# Reshaping a minibinder around a tyrosine

One target tyrosine stands out at this site, ringed by side chains from two binder helices and the loop between them. It belongs to telomeric repeat-binding factor 2-interacting protein 1 from fireflies (Lampyridae), here paired with a 71-residue minibinder.

Target sequence: MSGYRPPYTIKEEKLILKYIIKHQGYYQLRGRKFWVQMEESLPGERTWQSMKEHFRKQMIPNIANPLYNLSSKEISFIRDGYKVSANDGNDAKQTKYPARNLDEYMTSDESD

Starting binder: SQKLEAERAVKKIKRALIKAKNMGLSPKQIIQLHEDLADRLNKENKFSEDIKALFGYLSIEVLHDIVKAMQ

Predicted structure:
């Protein structure tokens, strides 16, 4: 019968934002893995599902809230990274590049 | 210094991502390529933790600019 979840506080939300920035996770915000790692790292009892959903519903639409103390650059990185992650619309198989080896992308300019 | 090596590694990433863009890779493919390149360059250069943080910060700026320009 217990279903009570206290509302997120600004302090909790700032911990989420600090983790995103520290780990440069701007492009992983729609995936599961990043949020699972966050749950393992942050204090408290919020599940990764709860944090991801709260971020989606409440934090990203209000990312410019002055109480978050984010710079304009940090706001832009979070907002833009979240947006572009949705735009592909496909699963992980379409995120794989032609990957025989990374050297195809790194050669020629410095050694040639 | 390791700072100069990190800056050189960021240049390698930038050139690689531009090449991938010119080859027609999608933003998501470029994002995945960036992750793999950054991981490889961190390991090859054996960056200290402070330099890893600097490298990550600089390389994510490059990624952001490239992906944003593709939007």
């Amino acid at each position: 019968m217990s279903g009570y979840r206290p509302p997120y506080t600004i302090k909790e939300e700032k911990l989420i934002l600090k983790y995103i920035i520290k780990h440069q996770g701007y492009y992983q915000l729609r995936g599961r893995k990043f949020w699972v790692q966050m749950e393992e790292s942050l204090p408290g009892e919020r599940t990764w599902q709860s944090m991801k959903e709260h971020f989606r519903k409440q934090m990203i639409p209000n990312i410019a809230n002055p109480l978050y103390n984010l710079s304009s650059k940090e706001i832009s990185f979070i907002r833009d990274g979240y947006k572009v992650s949705a735009n592909d619309g496909n699963d992980a198989k379409q995120t794989k590049y032609p990957a025989r080896n990374l050297d195809e992308y790194m050669t020629s300019d410095e050694s040639d | 210094s390791q700072k100069l090596e990190a800056e050189r590694a960021v240049k390698k990433i930038k050139r690689a991502l531009i090449k991938a863009k010119n080859m027609g890779l999608s933003p998501k493919q470029i994002i995945q390529l960036h992750e793999d390149l950054a991981d490889r360059l961190n390991k090859e250069n054996k960056f200290s933790e402070d330099i890893k943080a600097l490298f990550g910060y600089l390389s994510i700026e490059v990624l952001h600019d490239i992906v944003k320009a593709m939007q």

All structures and binding outcomes here are computed, not measured. Each mutant is made from the running best, initially the starting binder, and its swaps carry forward only if predicted binding improves. Residues are the binder's unless marked as the target's.

## Mutant 1

Problem: Lys19 hydrogen-bonds to the backbone of target Glu104, and Lys28 to that of target Ser85. Glu61 salt-bridges target Lys73. Would K19M, K28R and E61Q likely compromise the hold?

Solution: Unlikely; the predicted hold stays about the same. Those links disappear, but Arg28 pairs with target Asp88, perhaps compensating.

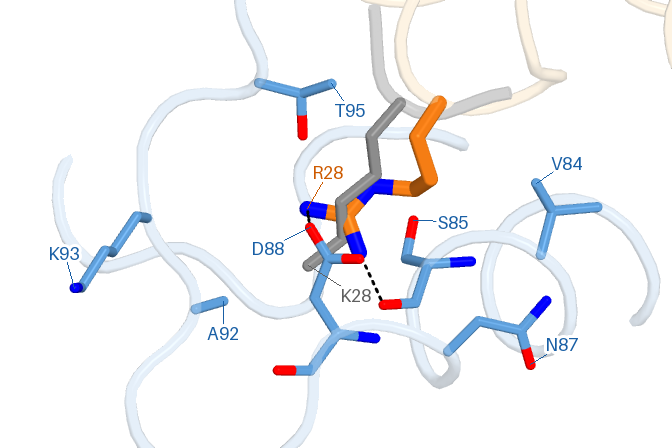
K28R near target Ser85 and Asp88, with the old side chain gray, the new orange and target residues blue. The close-ups each come from a single predicted structure, whose polar contacts are dashed; only those that persist from model to model count as bonds in the text.

## Mutant 2

Problem: Asp36 hydrogen-bonds to target Tyr97, Tyr57 and Glu61 engage target Lys73, and Leu63 meets target Tyr27. Are D36E, Y57V, E61L and L63H likely to harm binding?

Solution: Yes, the predicted harm is large. No reliable binding arrangement emerges, so contacts cannot identify a culprit.

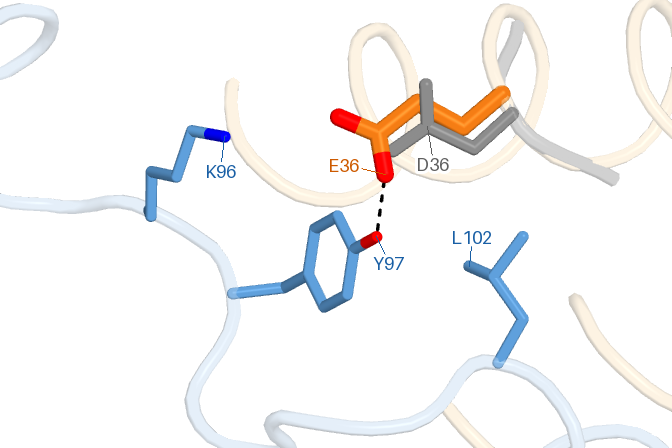
D36E beside target Tyr97 and Leu102.

## Mutant 3

Problem: Leu25 touches target Tyr97, Pro98 and Tyr105, and Arg40 salt-bridges target Asp103. Ile60 meets target Tyr26, Tyr27 and Phe77, while Gln71 grazes target Val84. Would you expect L25W, R40Y, I60V and Q71F to loosen the hold?

Solution: Yes, the modelled hold loosens. Trp25 keeps its partners and Phe71 rests on target Val84, but Tyr40 loses the salt bridge and Val60 leaves target Tyr27. Either loss may matter.

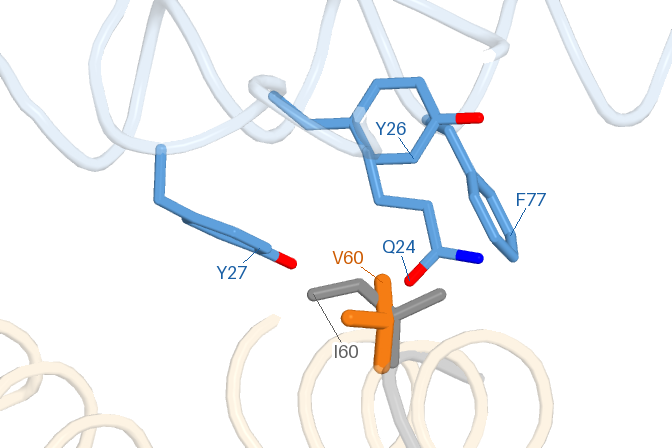
I60V among target Tyr26, Tyr27 and Phe77.

## Mutant 4

Problem: Tyr57 hydrogen-bonds to target Lys73. What would you expect from Y57N?

Solution: Expect stronger binding, probably. Asn57 bonds instead to target Gln24, suggesting that a short amide suits this polar neighbour. This becomes the running best.

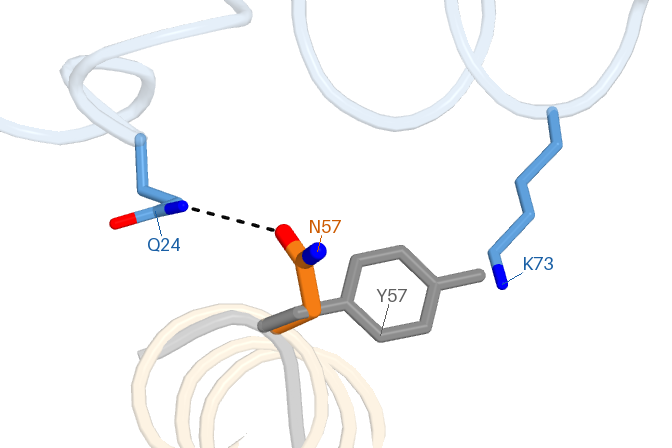
Y57N with target Gln24 and Lys73.

## Mutant 5

Problem: Leu33 lies against target Tyr97 and Tyr105. Is complex formation favoured or disfavoured by L33E?

Solution: Strongly disfavoured in the prediction, which finds no convincing placement. Burying a carboxylate between aromatic rings probably strips away its water without supplying a charged partner.

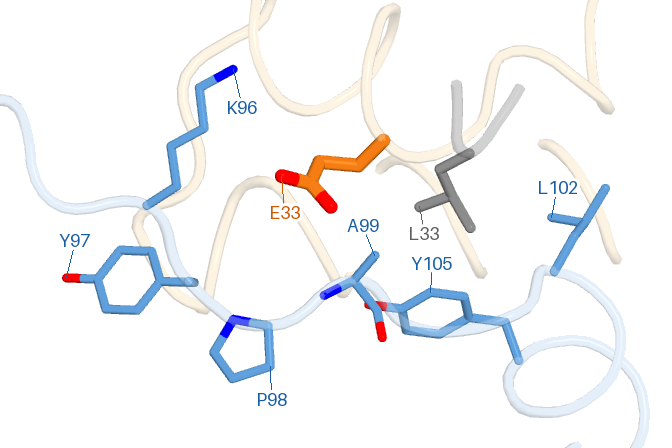
L33E near target Tyr97, Leu102 and Tyr105.

## Mutant 6

Problem: Gln32 touches target Tyr97, Leu41 grazes target Met106, Asn42 lacks a steady partner, and Gln71 brushes target Val84. With Q32K, L41F, N42A and Q71M, is binding tightened or loosened?

Solution: Tightened, by the look of the model, and all four carry forward. Lys32 keeps its partner, Phe41 settles against target Met106, and Met71 against target Asp80, Lys83 and Val84. Fuller hydrophobic contact may explain the gain, though no swap is isolated.

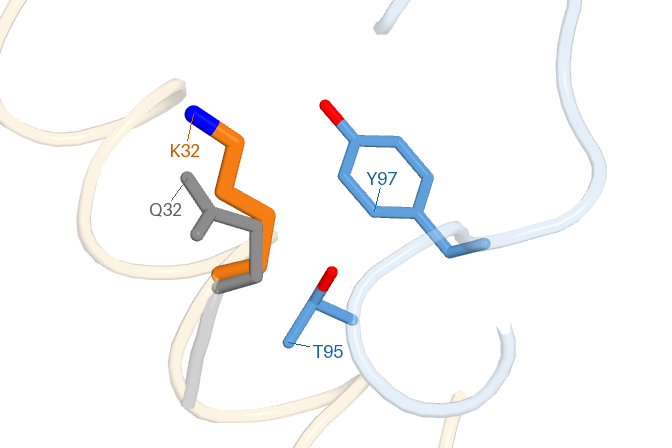
Q32K beside target Thr95 and Tyr97.

## Mutant 7

Problem: Ala20 touches target Tyr105, Gln29 bonds to the backbone of target Lys96, and Arg40 pairs with target Asp103. Would A20R, Q29N and R40D likely compromise the hold?

Solution: Yes, severely, the prediction says. Arg20 and Asp40 form salt bridges with target Glu104 and Arg100, respectively, but Lys19 and Met23 leave target Tyr105. New charge pairs apparently cannot offset the disruption.

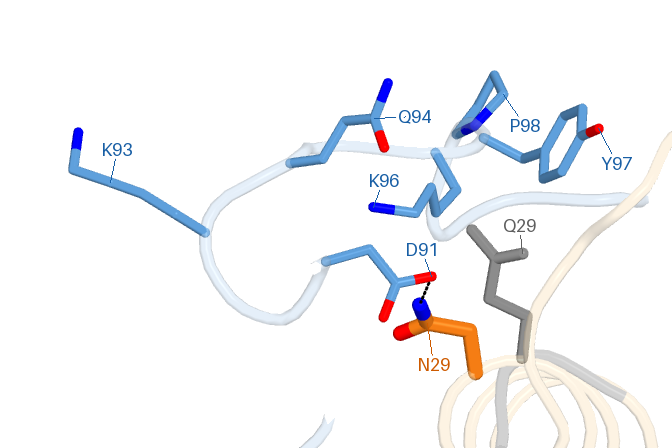
Q29N near target Lys96 and Tyr97.

## Mutant 8

Problem: Leu37 contacts target Leu102, Ala53 skims target Gln24, and Leu63 meets target Tyr27. Are L37I, A53N and L63E likely to be harmful?

Solution: Yes, predicted binding is far weaker. These contacts persist and Ile37 adds target Met106, so lost contacts do not explain it. Charged Glu63 against an aromatic ring is one suspect.

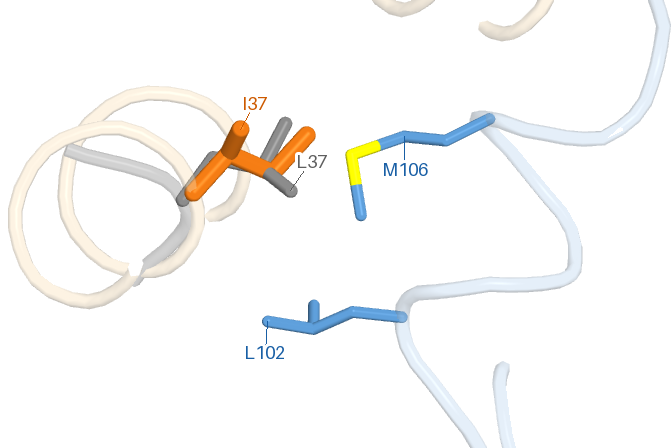
L37I with target Leu102 and Met106.

## Mutant 9

Problem: Ala20 and Leu33 touch target Tyr105, Gln29 bonds to target Lys96, and Ile60 meets target Tyr26, Tyr27 and Phe77. Would you expect A20F, Q29S, L33V and I60Y to loosen the hold?

Solution: Yes, the computed hold loosens greatly. Phe20 gains target Pro98 and Leu102, but Ala16, Leu25 and Val33 lose target Tyr105. The added ring may crowd its neighbours out.

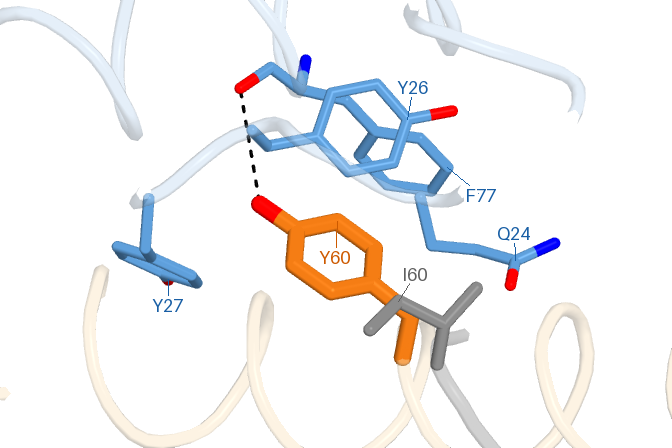
I60Y among target Tyr26, Tyr27 and Phe77.

## Mutant 10

Problem: Met23 and Leu25 touch target Tyr105, Gln29 bonds to target Lys96, and Met71 covers target Val84. What would you expect from M23E, L25K, Q29E and M71Q?

Solution: Expect roughly unchanged binding. Lys25, Glu29 and Gln71 make only glancing contact, but Glu23 hydrogen-bonds to target Tyr105 and Lys12 pairs with target Glu110, possibly balancing the losses.

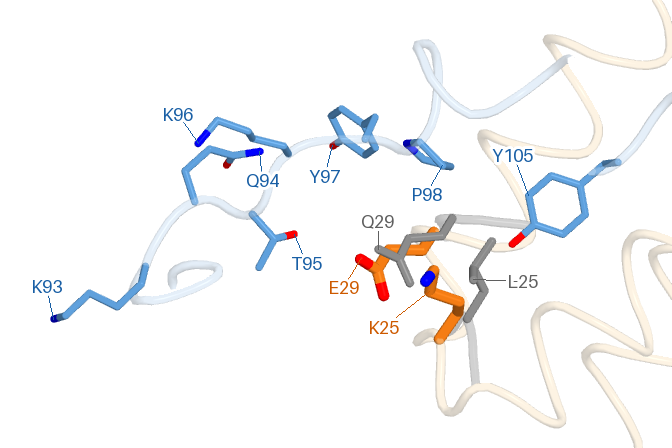
Q29E and L25K near target Lys96, Tyr97 and Tyr105.

## Mutant 11

Problem: Gln29 bonds to target Lys96, Leu33 spans target Tyr97 and Tyr105, Arg40 pairs with target Asp103, and Leu63 meets target Tyr27. Do Q29Y, L33I, R40L and L63V favour or disfavour complex formation?

Solution: It is heavily disfavoured in the model. The binder shifts, Tyr29 and Ile33 keep only target Tyr97, and Leu40 has no steady partner. Isoleucine's branching may fit poorly, though the lost salt bridge could also contribute.

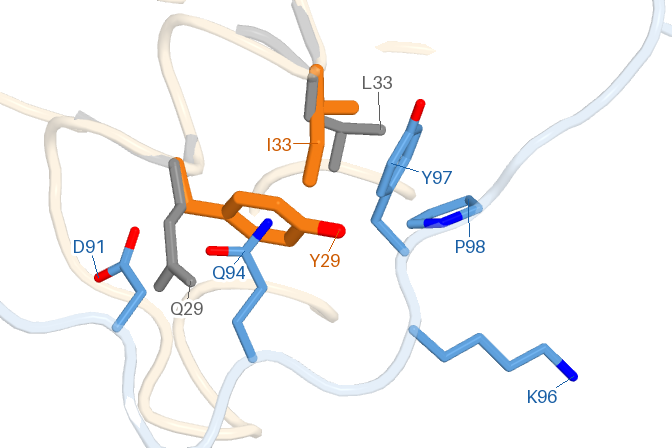
Q29Y and L33I near target Tyr97, with the old binder laid onto the new pose.

## Mutant 12

Problem: Arg15 brushes target Asp109 and Asp112, Gln29 bonds to target Lys96, and Gly56 grazes target Gln24. With R15Y, Q29M and G56N, is binding tightened or loosened?

Solution: Tightened in the prediction, giving a new running best. Tyr15 skims target Thr107, Met29 rests on target Tyr97, and Asn56's backbone hydrogen-bonds to target Gln24. Credit cannot be assigned, but Gln29's bond appears dispensable.

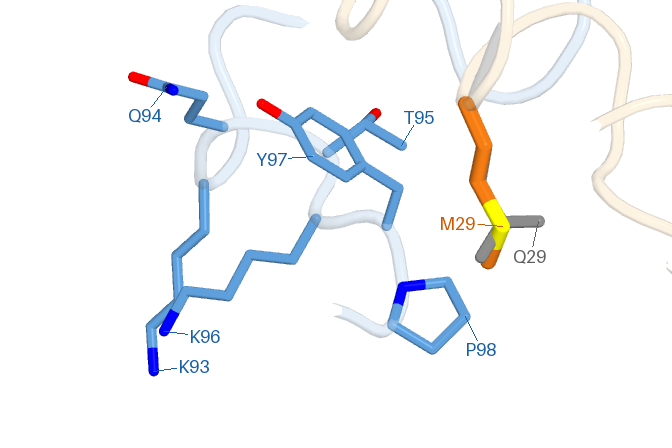
Q29M beside target Lys96 and Tyr97.

## Mutant 13

Problem: Lys32 touches target Tyr97, Asn56 bonds to target Gln24, and Glu61 pairs with target Lys73. Would K32N, N56H and E61Y likely compromise the hold?

Solution: Yes, the predicted hold is much weaker. Asn32 hydrogen-bonds to target Thr95, but Tyr61 forfeits the salt bridge, and His56 and Asn57 lack the bonds to target Gln24. Together these losses probably outweigh the gain.

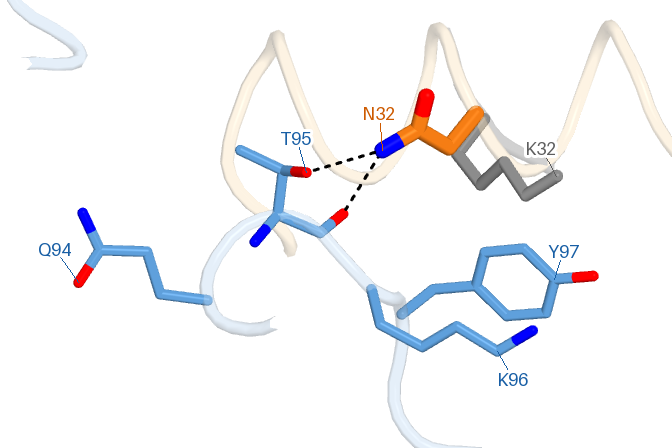
K32N with target Thr95 and Tyr97.

## Mutant 14

Problem: Tyr15 skims target Thr107, Asp36 bonds to target Tyr97, Asn57 to target Gln24, and Leu63 meets target Tyr27. Are Y15W, D36Y, N57R and L63Q likely to be harmful?

Solution: Yes, very harmful by prediction. The modelled complex is too uncertain to show why.

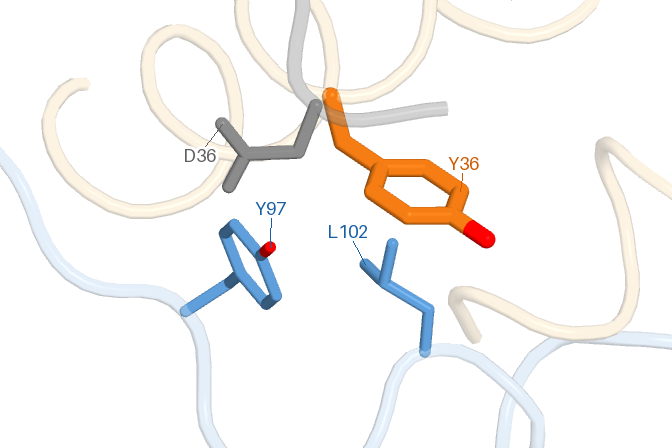
D36Y near target Tyr97 and Leu102, with the mutant laid onto the earlier design's pose.

## Mutant 15

Problem: Ala16 sits against target Tyr105. Would you expect A16E to loosen the hold?

Solution: Yes, the computed hold loosens. Glu16 finds no steady partner and the binder shifts. Its length, or its charge near the target's acidic tail, may be responsible.

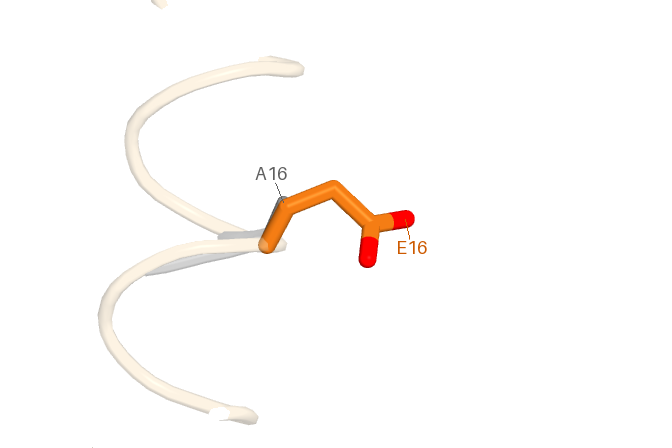
A16E, with the old binder laid onto the new pose and no target residue close enough to draw.

## Mutant 16

Problem: Ala16 again starts against target Tyr105. What would you expect from A16R?

Solution: Expect weaker binding. Arg16 bonds to the backbone of target Tyr105 and Thr107, but Lys12 and Lys19 lose contacts. Since both charges fare worse than alanine, size is the likelier problem.

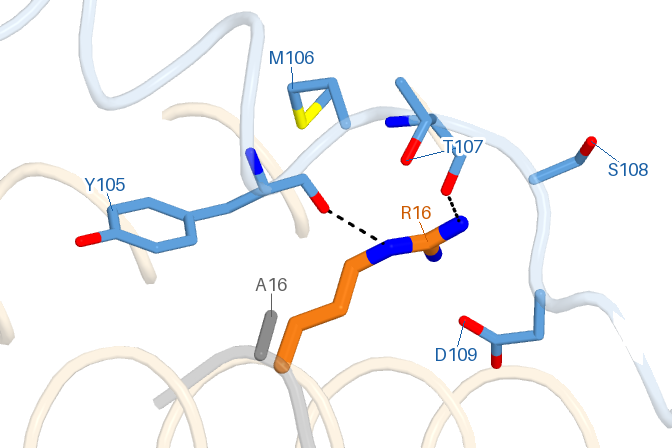
A16R beside target Tyr105, Met106 and Thr107.

## Mutant 17

Problem: Leu25 touches target Tyr97, Pro98 and Tyr105. Lys28 meets target Ser85, Phe41 meets target Met106, and Val67 grazes target Tyr27. Is complex formation favoured or disfavoured by L25A, K28I, F41M and V67L?

Solution: Strongly disfavoured, as modelled. Ile28 reaches target Asp91, and Met41 and Leu67 keep their positions' partners, but Ala25 loses steady contact. That gap may contribute, although Mutant 10 tolerates a similar loss alongside new polar bonds.

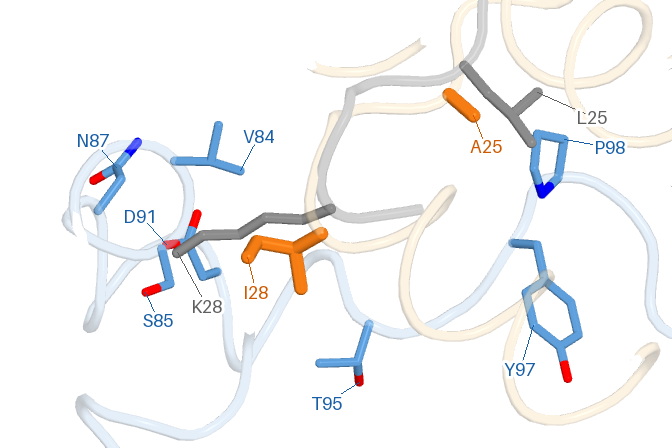
K28I and L25A near target Ser85, Asp91 and Tyr97.

## What this target wants

The overall best is Mutant 12, predicted to bind far better than the start. It carries R15Y, Q29M, Q32K, L41F, N42A, G56N, Y57N and Q71M.

Final binder: SQKLEAERAVKKIKYALIKAKNMGLSPKMIIKLHEDLADRFAKENKFSEDIKALFNNLSIEVLHDIVKAMM

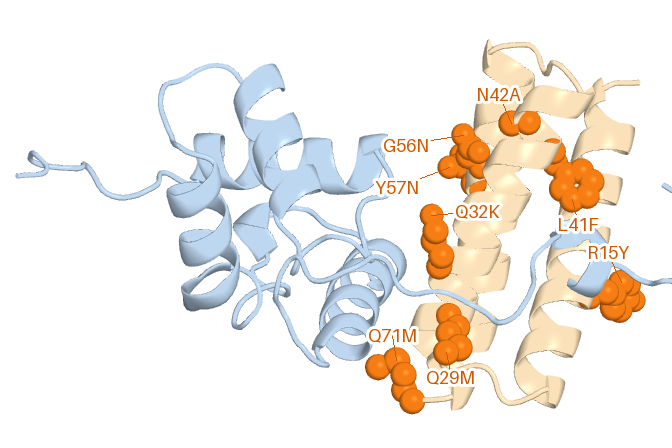
The final complex, with the target pale blue, the binder pale orange and changed side chains as orange spheres.

The predictions favour a snug, largely nonpolar cradle for target Tyr97 and Tyr105, with leucine at binder position 33 and a small side chain at 16, and probably at 20. Beside it, they favour keeping Asp36's hydrogen bond to target Tyr97 and Arg40's salt bridge to target Asp103, with Phe41 against target Met106.

Along the third helix, they favour asparagine at 57, and perhaps 56, facing target Gln24, with aliphatic Ile60 and Leu63 against target Tyr27. Glu61 pairs with target Lys73, the unvaried His64 and Lys68 engage target Asp80, and terminal Met71 covers target Val84.

They discourage charge at 33, long side chains at 16 and, less certainly, polar residues at 63. Only positions 16, 33 and 57 are tested alone, so the other preferences remain tentative.